Mutating a minibinder against an ECF sigma factor from Pedobacter

The target is an RNA polymerase sigma-70 factor of the ECF subfamily from Pedobacter, or possibly one domain of it. Sigma factors direct bacterial RNA polymerase to promoters.

Target sequence: MSDQKDSDIALFHLIQLSDRTAFNELYHRHVQALFRYANGILNDRDAANDVLQEVFIWFWNNRAQIKATSIKSYLFVGVKFRIANYIRDGKLRDSVYLKIKDIQPGDLFYDHDELEVKELKEFIYGFIETLPDKCRHVFQLSRIEGLSHKEIAERLNISEKTVENQISIALKKLRQKMTKNPLLSILW

Starting binder sequence: SMTEEERVESMRKLAEVRILIYILLAETEEVVRRLFEFYAMASRARSIEELEEVKREVREFLRSQ

Co-folded model of the target and the binder:
Amino acid sequence: MSDQKDSDIALFHLIQLSDRTAFNELYHRHVQALFRYANGILNDRDAANDVLQEVFIWFWNNRAQIKATSIKSYLFVGVKFRIANYIRDGKLRDSVYLKIKDIQPGDLFYDHDELEVKELKEFIYGFIETLPDKCRHVFQLSRIEGLSHKEIAERLNISEKTVENQISIALKKLRQKMTKNPLLSILW
Amino acid sequence: SMTEEERVESMRKLAEVRILIYILLAETEEVVRRLFEFYAMASRARSIEELEEVKREVREFLRSQ
Repeated sequence: MSDQKDSDIALFHLIQLSDRTAFNELYHRHVQALFRYANGILNDRDAANDVLQEVFIWFWNNRAQIKATSIKSYLFVGVKFRIANYIRDGKLRDSVYLKIKDIQPGDLFYDHDELEVKELKEFIYGFIETLPDKCRHVFQLSRIEGLSHKEIAERLNISEKTVENQISIALKKLRQKMTKNPLLSILW
Repeated sequence: SMTEEERVESMRKLAEVRILIYILLAETEEVVRRLFEFYAMASRARSIEELEEVKREVREFLRSQ
């Protein structure tokens, strides 16, 4: 495992010189793990294969411009980003037109982190905005500002039981949304 | 080229938002409170090693729940 990073880098340098044999070796080395990862999230073998194909086609086409310290991590982040785009658009097969080219080849590792942060923040605050007004205020104070139920009850002049009920409503809605968005199961 | 400080900052931001998702999902006030402690640890982290330790501790905590 620890030596795989160094040998991946050796293959990557050859790939940058347009060595197809090195590319095929890198592909075969990682394709099964990447497929399990993608299919574990998507639960759709055809969609998972489409994601992998697009990532590797993009990797080959942009090989000269890619800067990466870990090729394995780079490939996994690329797959993760493509899956997140599919899920966010709500049309996995129709979103095939969202090409990997939206991922800039330059500083892709930290670009991928920033995109994931942006998408996770959009999920968090987008979900909160869907809650009814009282429910939203209670949930924000609890989960964004970190207030206890007692503190929330005092702030809003309601009972602690009412706070608990509003949190329960929000959690039920969140779990329903999580069932439809498996991306969130890959946090850590 | 990305500096180490920029890399740490990116990892910190990602850790923070990931912990926030777990905070949203928490079923009990005690779990929420503990996760906020991890959030604070991530916010104070100044190295990749500290952020990897926060990640490990959060994973261990969630597994025990």

The site is mostly helical. It runs from Y110 past E116, V117 and I124, takes in F139 through H149, and includes R175 and the terminal L187 and W188. The binder, three helices and 65 residues, meets it mainly with its first helix. Below, residues numbered up to 65 are the binder's, and higher numbers are the target's.

Structures and outcomes alike are computed, each effect reflecting how a model rates the predicted interface. Every mutant is made from, and compared with, the best design so far, called the working design.

1. The first mutant changes E to V at position 27 and F to L at position 36. E27, in a loop, forms a salt bridge with R175, while F36, on the second helix, rests against R143 and G146. The mutant scores below the working design. Both new side chains only graze the target, and valine cannot pair with R175, a plausible cost.

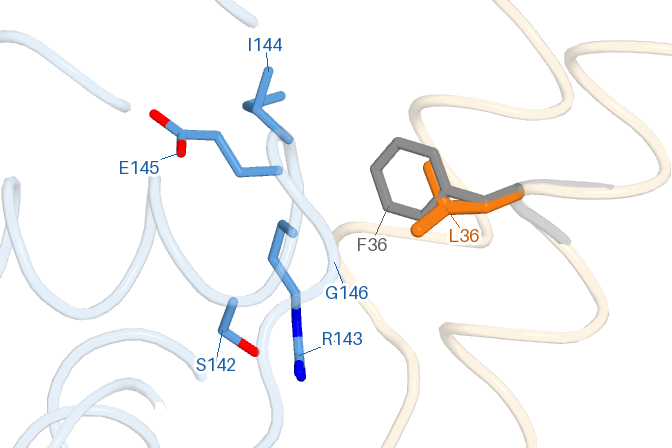
F to L at position 36 near target R143 and G146, with the old side chain gray, the new one orange and target residues blue. Only one of the repeated predictions is pictured each time, with dashes for its possible hydrogen bonds; the text follows the consensus of the predictions, so the two can differ.

2. Next come A to S at position 15, Y to F at 22 and F to S at 36. A15 and Y22 both touch W188, and Y22 also reaches L187. This combination comes out behind in the prediction. W188 stays in contact, but F22 misses L187 and S36 leaves the target, so reduced packing may be responsible.

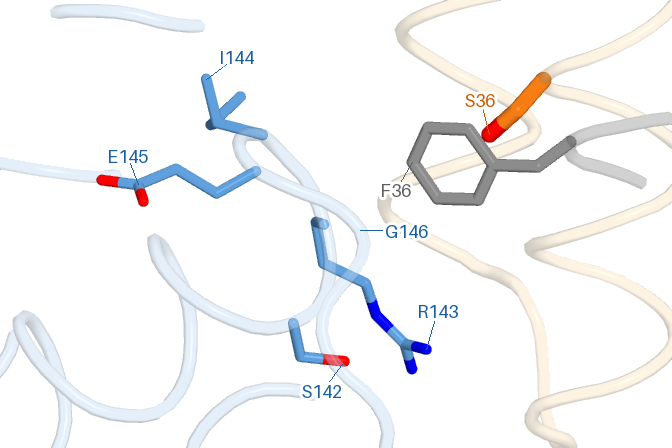
F to S at position 36, beside target residues S142 to G146.

3. This mutant carries M to F at position 2, R to E at 18 and K to R at 55. M2 touches Y110 and K55 touches W188. R18 lies near the like-charged K80, pairs with E116, hydrogen-bonds to the L187 backbone and leans on W188. The result falls far below the working design, with no reliable placement of the binder. Charge reversal beside E116 is a likely, though unisolated, cause.

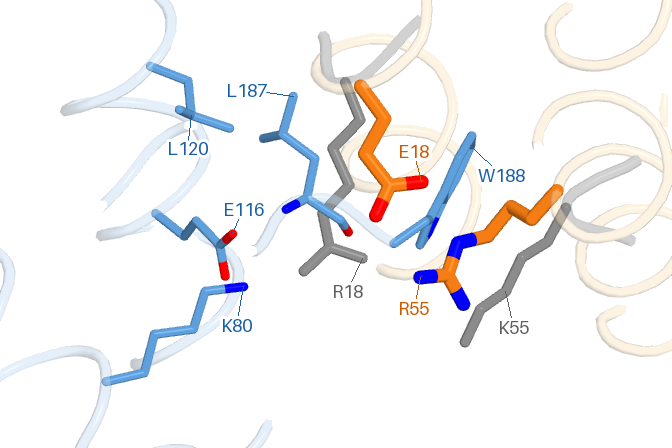
R to E at 18 and K to R at 55, overlaid on the earlier pose with target K80, E116, L187 and W188.

4. The mutations are L to M at position 20, A to L at 26 and E to A at 27. L20 lies against I124 and I144, the A26 backbone bonds to R143, and E27 pairs with R175. The prediction puts the mutant far behind. It docks differently, with M20 against K80, F81 and A84, perhaps because the loop loses both polar links.

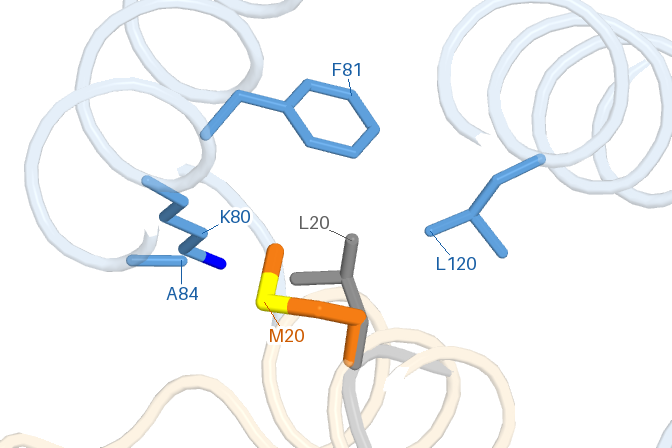
L to M at position 20, with the old binder overlaid on the new pose near target K80, F81 and A84.

5. Here the changes are V to K at position 17, V to Y at 32 and K to F at 55. V17 sits among V117, L120 and K121, V32 meets R143, and K55 meets W188. The mutant scores far below the working design, and its position is uncertain. Lysine probably suits a largely nonpolar patch beside K121 poorly.

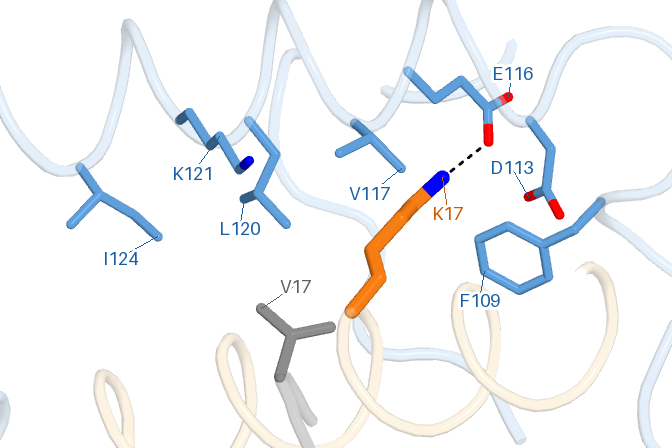
V to K at position 17, with target V117, L120 and K121.

6. R to K at position 18 accompanies V to S at 32 and F to L at 36, altering the partner of E116 and both second-helix contacts with R143. The mutant comes out about level and is not kept. K18 retains the salt bridge and backbone bond, suggesting that either positive residue serves. S32 and L36 merely brush the target; tolerance of L36 here points toward position 27 as the first mutant's problem.

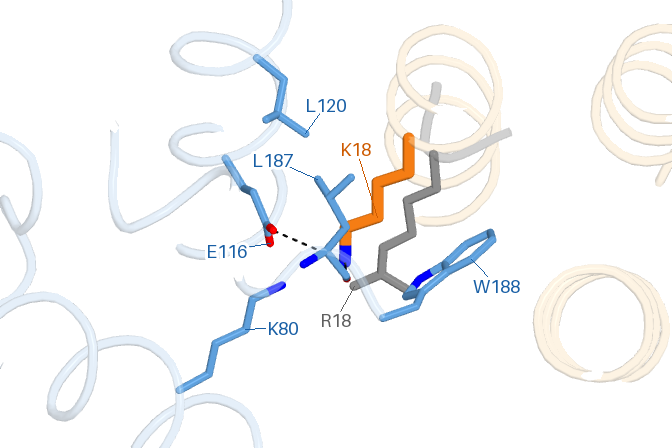
R to K at position 18, with target K80, E116, L187 and W188.

7. This mutant has L to R at position 20, L to F at 24 and A to R at 26. L20 touches I124 and I144, L24 touches I124, F139 and R143, and the backbones at 24 and 26 bond to R143. It finishes far behind in the prediction. Yet F24 additionally reaches F127, I128 and I144, and R20 bonds to the I144 backbone. Placing arginines near isoleucines and R143 may be costly, and some contacts with W188 and H149 also go.

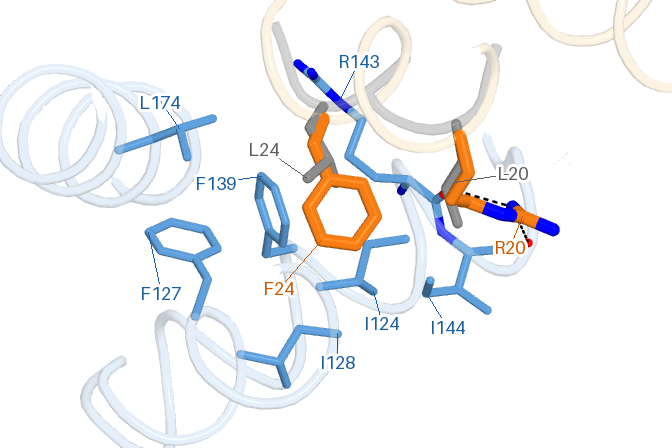
L to F at 24 and L to R at 20, with target I124, F127, I128, F139, R143 and I144.

8. I to V at position 21 is paired with L to G at 24. I21 contacts F123, I124 and L187, next to where L24 meets I124 and F139. The pair scores below the working design. V21 just reaches L120 and G24 keeps only its backbone bond, which probably leaves this hydrophobic surface underfilled.

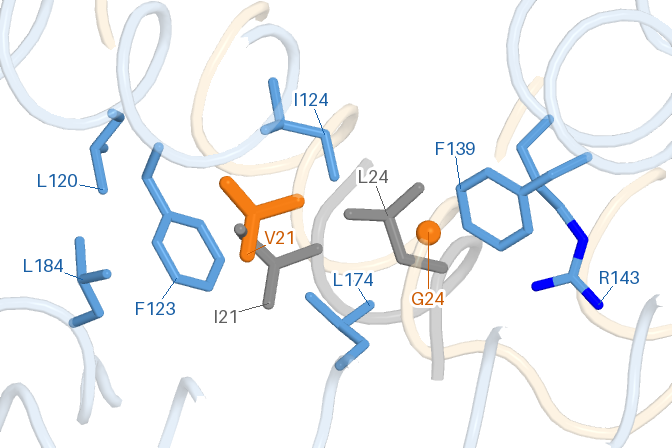
L to G at 24 and I to V at 21, with target L120, F123, I124 and F139.

9. The mutations are K to D at position 13, which grazes V117, and E to P at 29, which touches S148 and hydrogen-bonds to H149. The mutant comes out far behind, without a dependable docking. Proline cannot make glutamate's side-chain bond and may disturb the second helix, although D13 could also contribute.

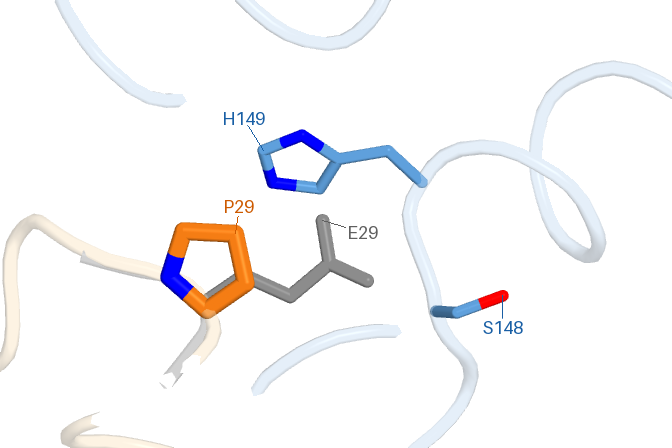
E to P at position 29, overlaid on the earlier pose with target S148 and H149.

10. A to L at position 15, R to F at 18 and E to D at 29 alter contacts with W188, E116 and H149 respectively. The prediction places this mutant far below the working design and cannot settle its orientation. Phenylalanine offers E116 no charge, consistent with a need for a positive residue at 18; leucine might also crowd W188.

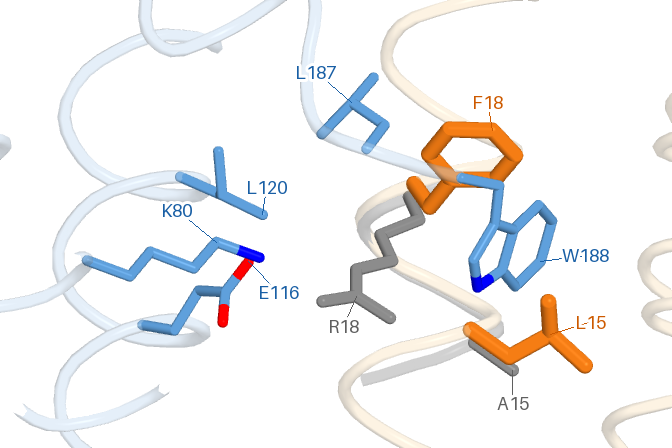
R to F at 18 and A to L at 15, overlaid on the earlier pose with target E116, L187 and W188.

11. V to K at position 17 now comes with V to A at 32; the valines touch the V117 patch and R143 respectively. The mutant scores far below the working design. A32 still meets R143, but K17 pairs with E114, the binder shifts, and L20 loses I124 and I144. The new salt bridge apparently cannot replace the original packing.

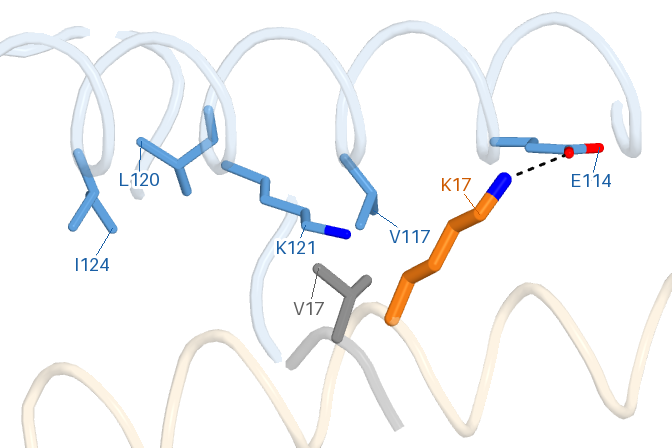
V to K at position 17, with target E114, V117, L120 and K121.

12. This mutant changes A to V at position 15, against W188, and V to I at 17, against V117, L120 and K121. It lands far behind in the prediction. V15 scarcely meets W188, and I17 trades V117 for I124. Tight steric limits are possible, but these modest changes hardly explain so large a drop.

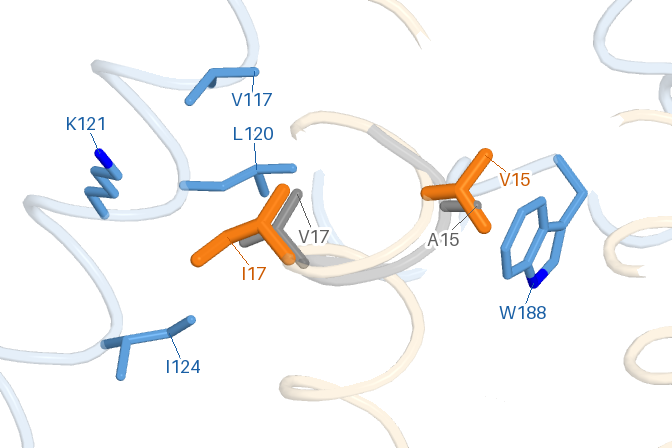
V to I at 17 and A to V at 15, with target V117, L120, K121, I124 and W188.

13. L to F at position 24 is combined with R to K at 63. L24 contacts I124, F139 and R143, whereas R63, on the third helix, has no lasting target contact. The mutant scores above the working design and replaces it. F24 adds F127, I128 and I144, and I21 gains L184. Since K63 remains off the interface, fuller packing by the ring is the likely reason, implicating the arginines in the seventh mutant.

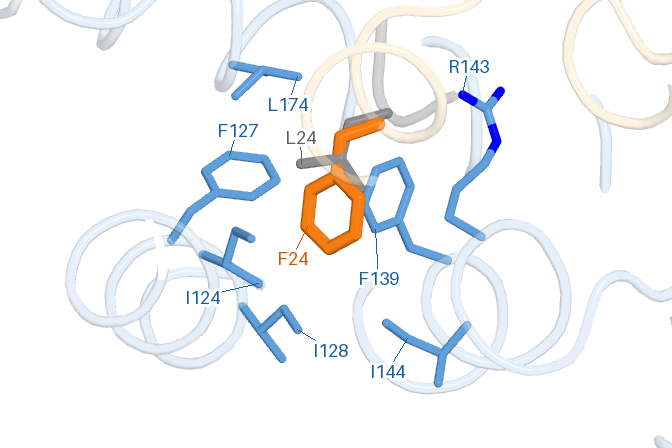
L to F at position 24, with target I124, F127, I128, F139, R143 and I144.

14. The changes are E to D at position 29, F to Y at 36 and K to M at 55. E29 bonds to H149, F36 now touches R143, I144 and G146, and K55 touches W188. The prediction is essentially unchanged, so the working design stays. The binder shifts: Y36 bonds to the R143 and I144 backbones, D29 retains only the bond to the H149 backbone, and several W188 contacts vanish. Gains and losses may cancel.

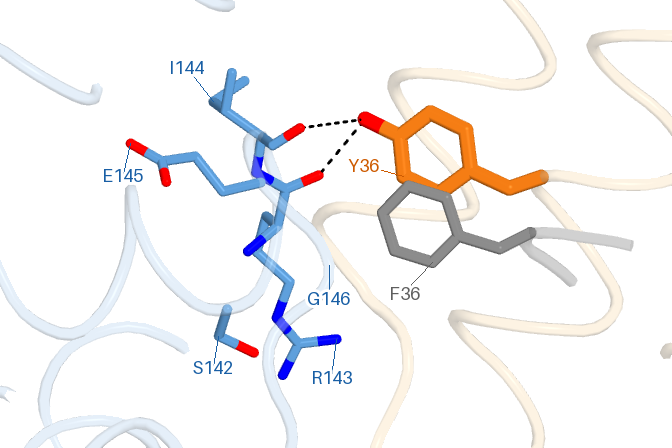
F to Y at position 36, beside target R143, I144 and G146.

15. M to F at position 11 is tested with Y to K at 22. M11 grazes D113, and Y22 lies against L187 and W188. The mutant comes out behind. F11 finds P105, but K22 only brushes L187, while A15 loses W188 and R18 loses L187. A looser hold on the target's tail is the probable cost.

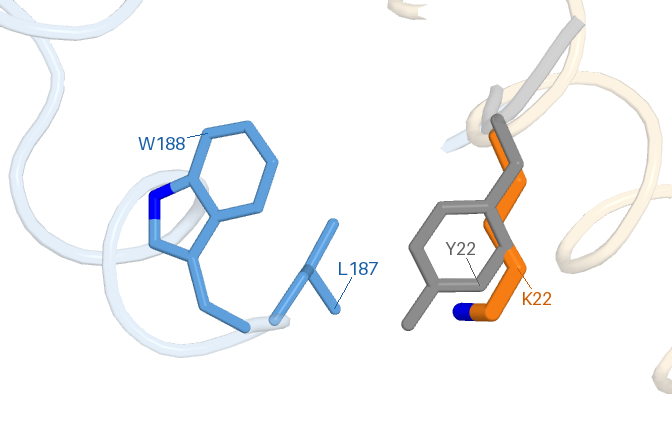
Y to K at position 22, with target L187 and W188.

16. Here M to I at position 2 joins K to N at 55, whose original residues touch Y110 and W188 respectively. The pair scores below the working design. I2 keeps Y110, but N55 leaves the target, and A15, R18 and I19 lose W188 as L25 gains it. That rearrangement may matter, although the fourteenth mutant loses some of the same contacts without falling behind.

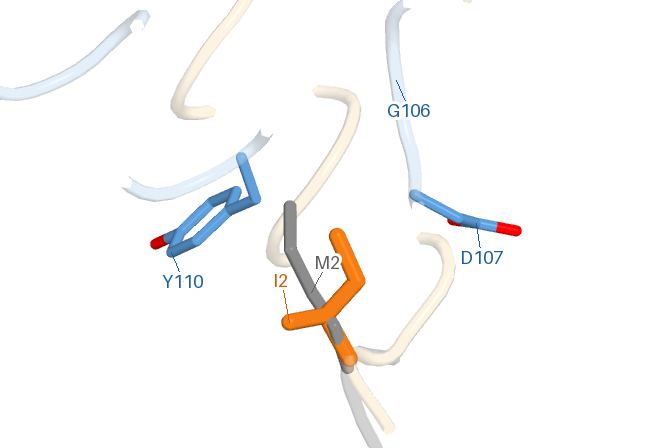
M to I at position 2, with the old binder overlaid on the new pose near target G106, D107 and Y110.

17. The mutations are L to A at position 25, F to M at 36 and R to I at 59. L25 contacts L174 and M178, F36 contacts R143, I144 and G146, and R59 contacts W188. The mutant comes out ahead in the prediction and becomes the working design. A25 and I59 touch the target only lightly, M36 keeps just G146, and R18 gains a bond to the L184 backbone. With more contacts lost than gained, the cause is unclear, and no single mutation can be credited.

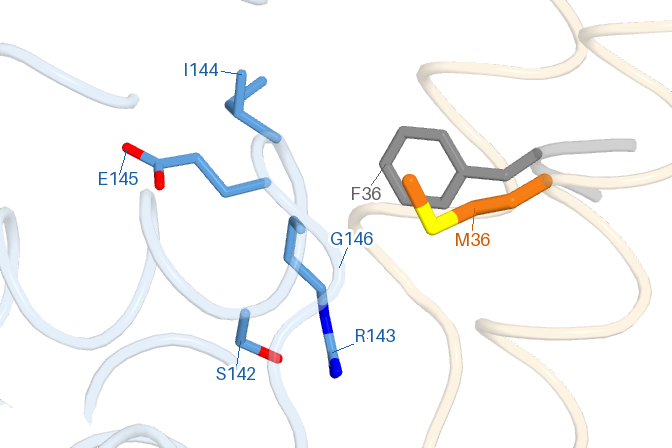
F to M at position 36, beside target R143, I144 and G146.

18. This mutant carries Y to G at position 22, F to M at 24 and R to S at 46. Y22 touches W188, F24 fills the pocket between I124 and F139, and the loop residue R46 is off the interface. It scores below the working design. G22 leaves the target, M24 misses F127 and I128, and R18 loses its L184 bond. Removing either ring could account for the decline.

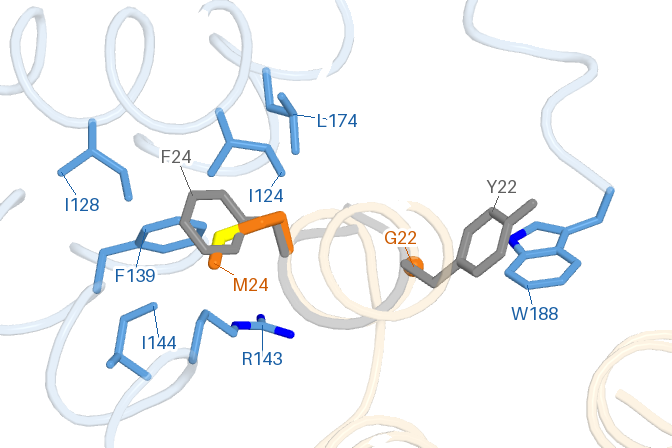
F to M at 24 and Y to G at 22, with target I124, I128, F139, I144 and W188.

The best design is the seventeenth mutant, which scores far above the start and has a confidently predicted interface. It carries L to F at position 24, L to A at 25, F to M at 36, R to I at 59 and R to K at 63.

Final binder sequence: SMTEEERVESMRKLAEVRILIYIFAAETEEVVRRLMEFYAMASRARSIEELEEVKREVIEFLKSQ

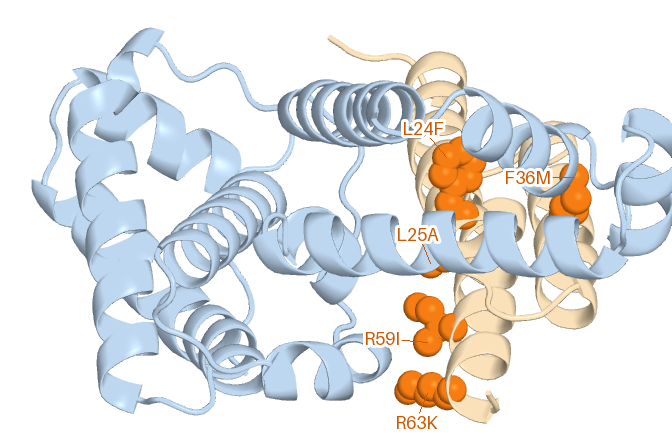
The final complex, with the target pale blue, the binder pale orange and side chains that differ from the start as orange spheres.

Because mutations always come in groups, the preferences at single positions are inferences. The predictions favor a nonpolar face on the first helix: phenylalanine at 24 reaching F127, I128 and F139, leucine at 20 and isoleucine at 21 against I124, and valine at 17 beside V117. Around the target's W188 they favor alanine at 15 and tyrosine at 22. Polar links frame this face, with arginine or lysine at 18 for E116, glutamate at 27 for R175, an acidic residue at 29 for H149, and backbone bonds from 23 and 26 to R143.

Positions 25, 32, 36 and 59 appear more permissive. The predictions disfavor positive charge at 17, 20, 22 or 26, loss of it at 18, proline at 29, larger residues at 15, and less bulk at 21, 22 or 24.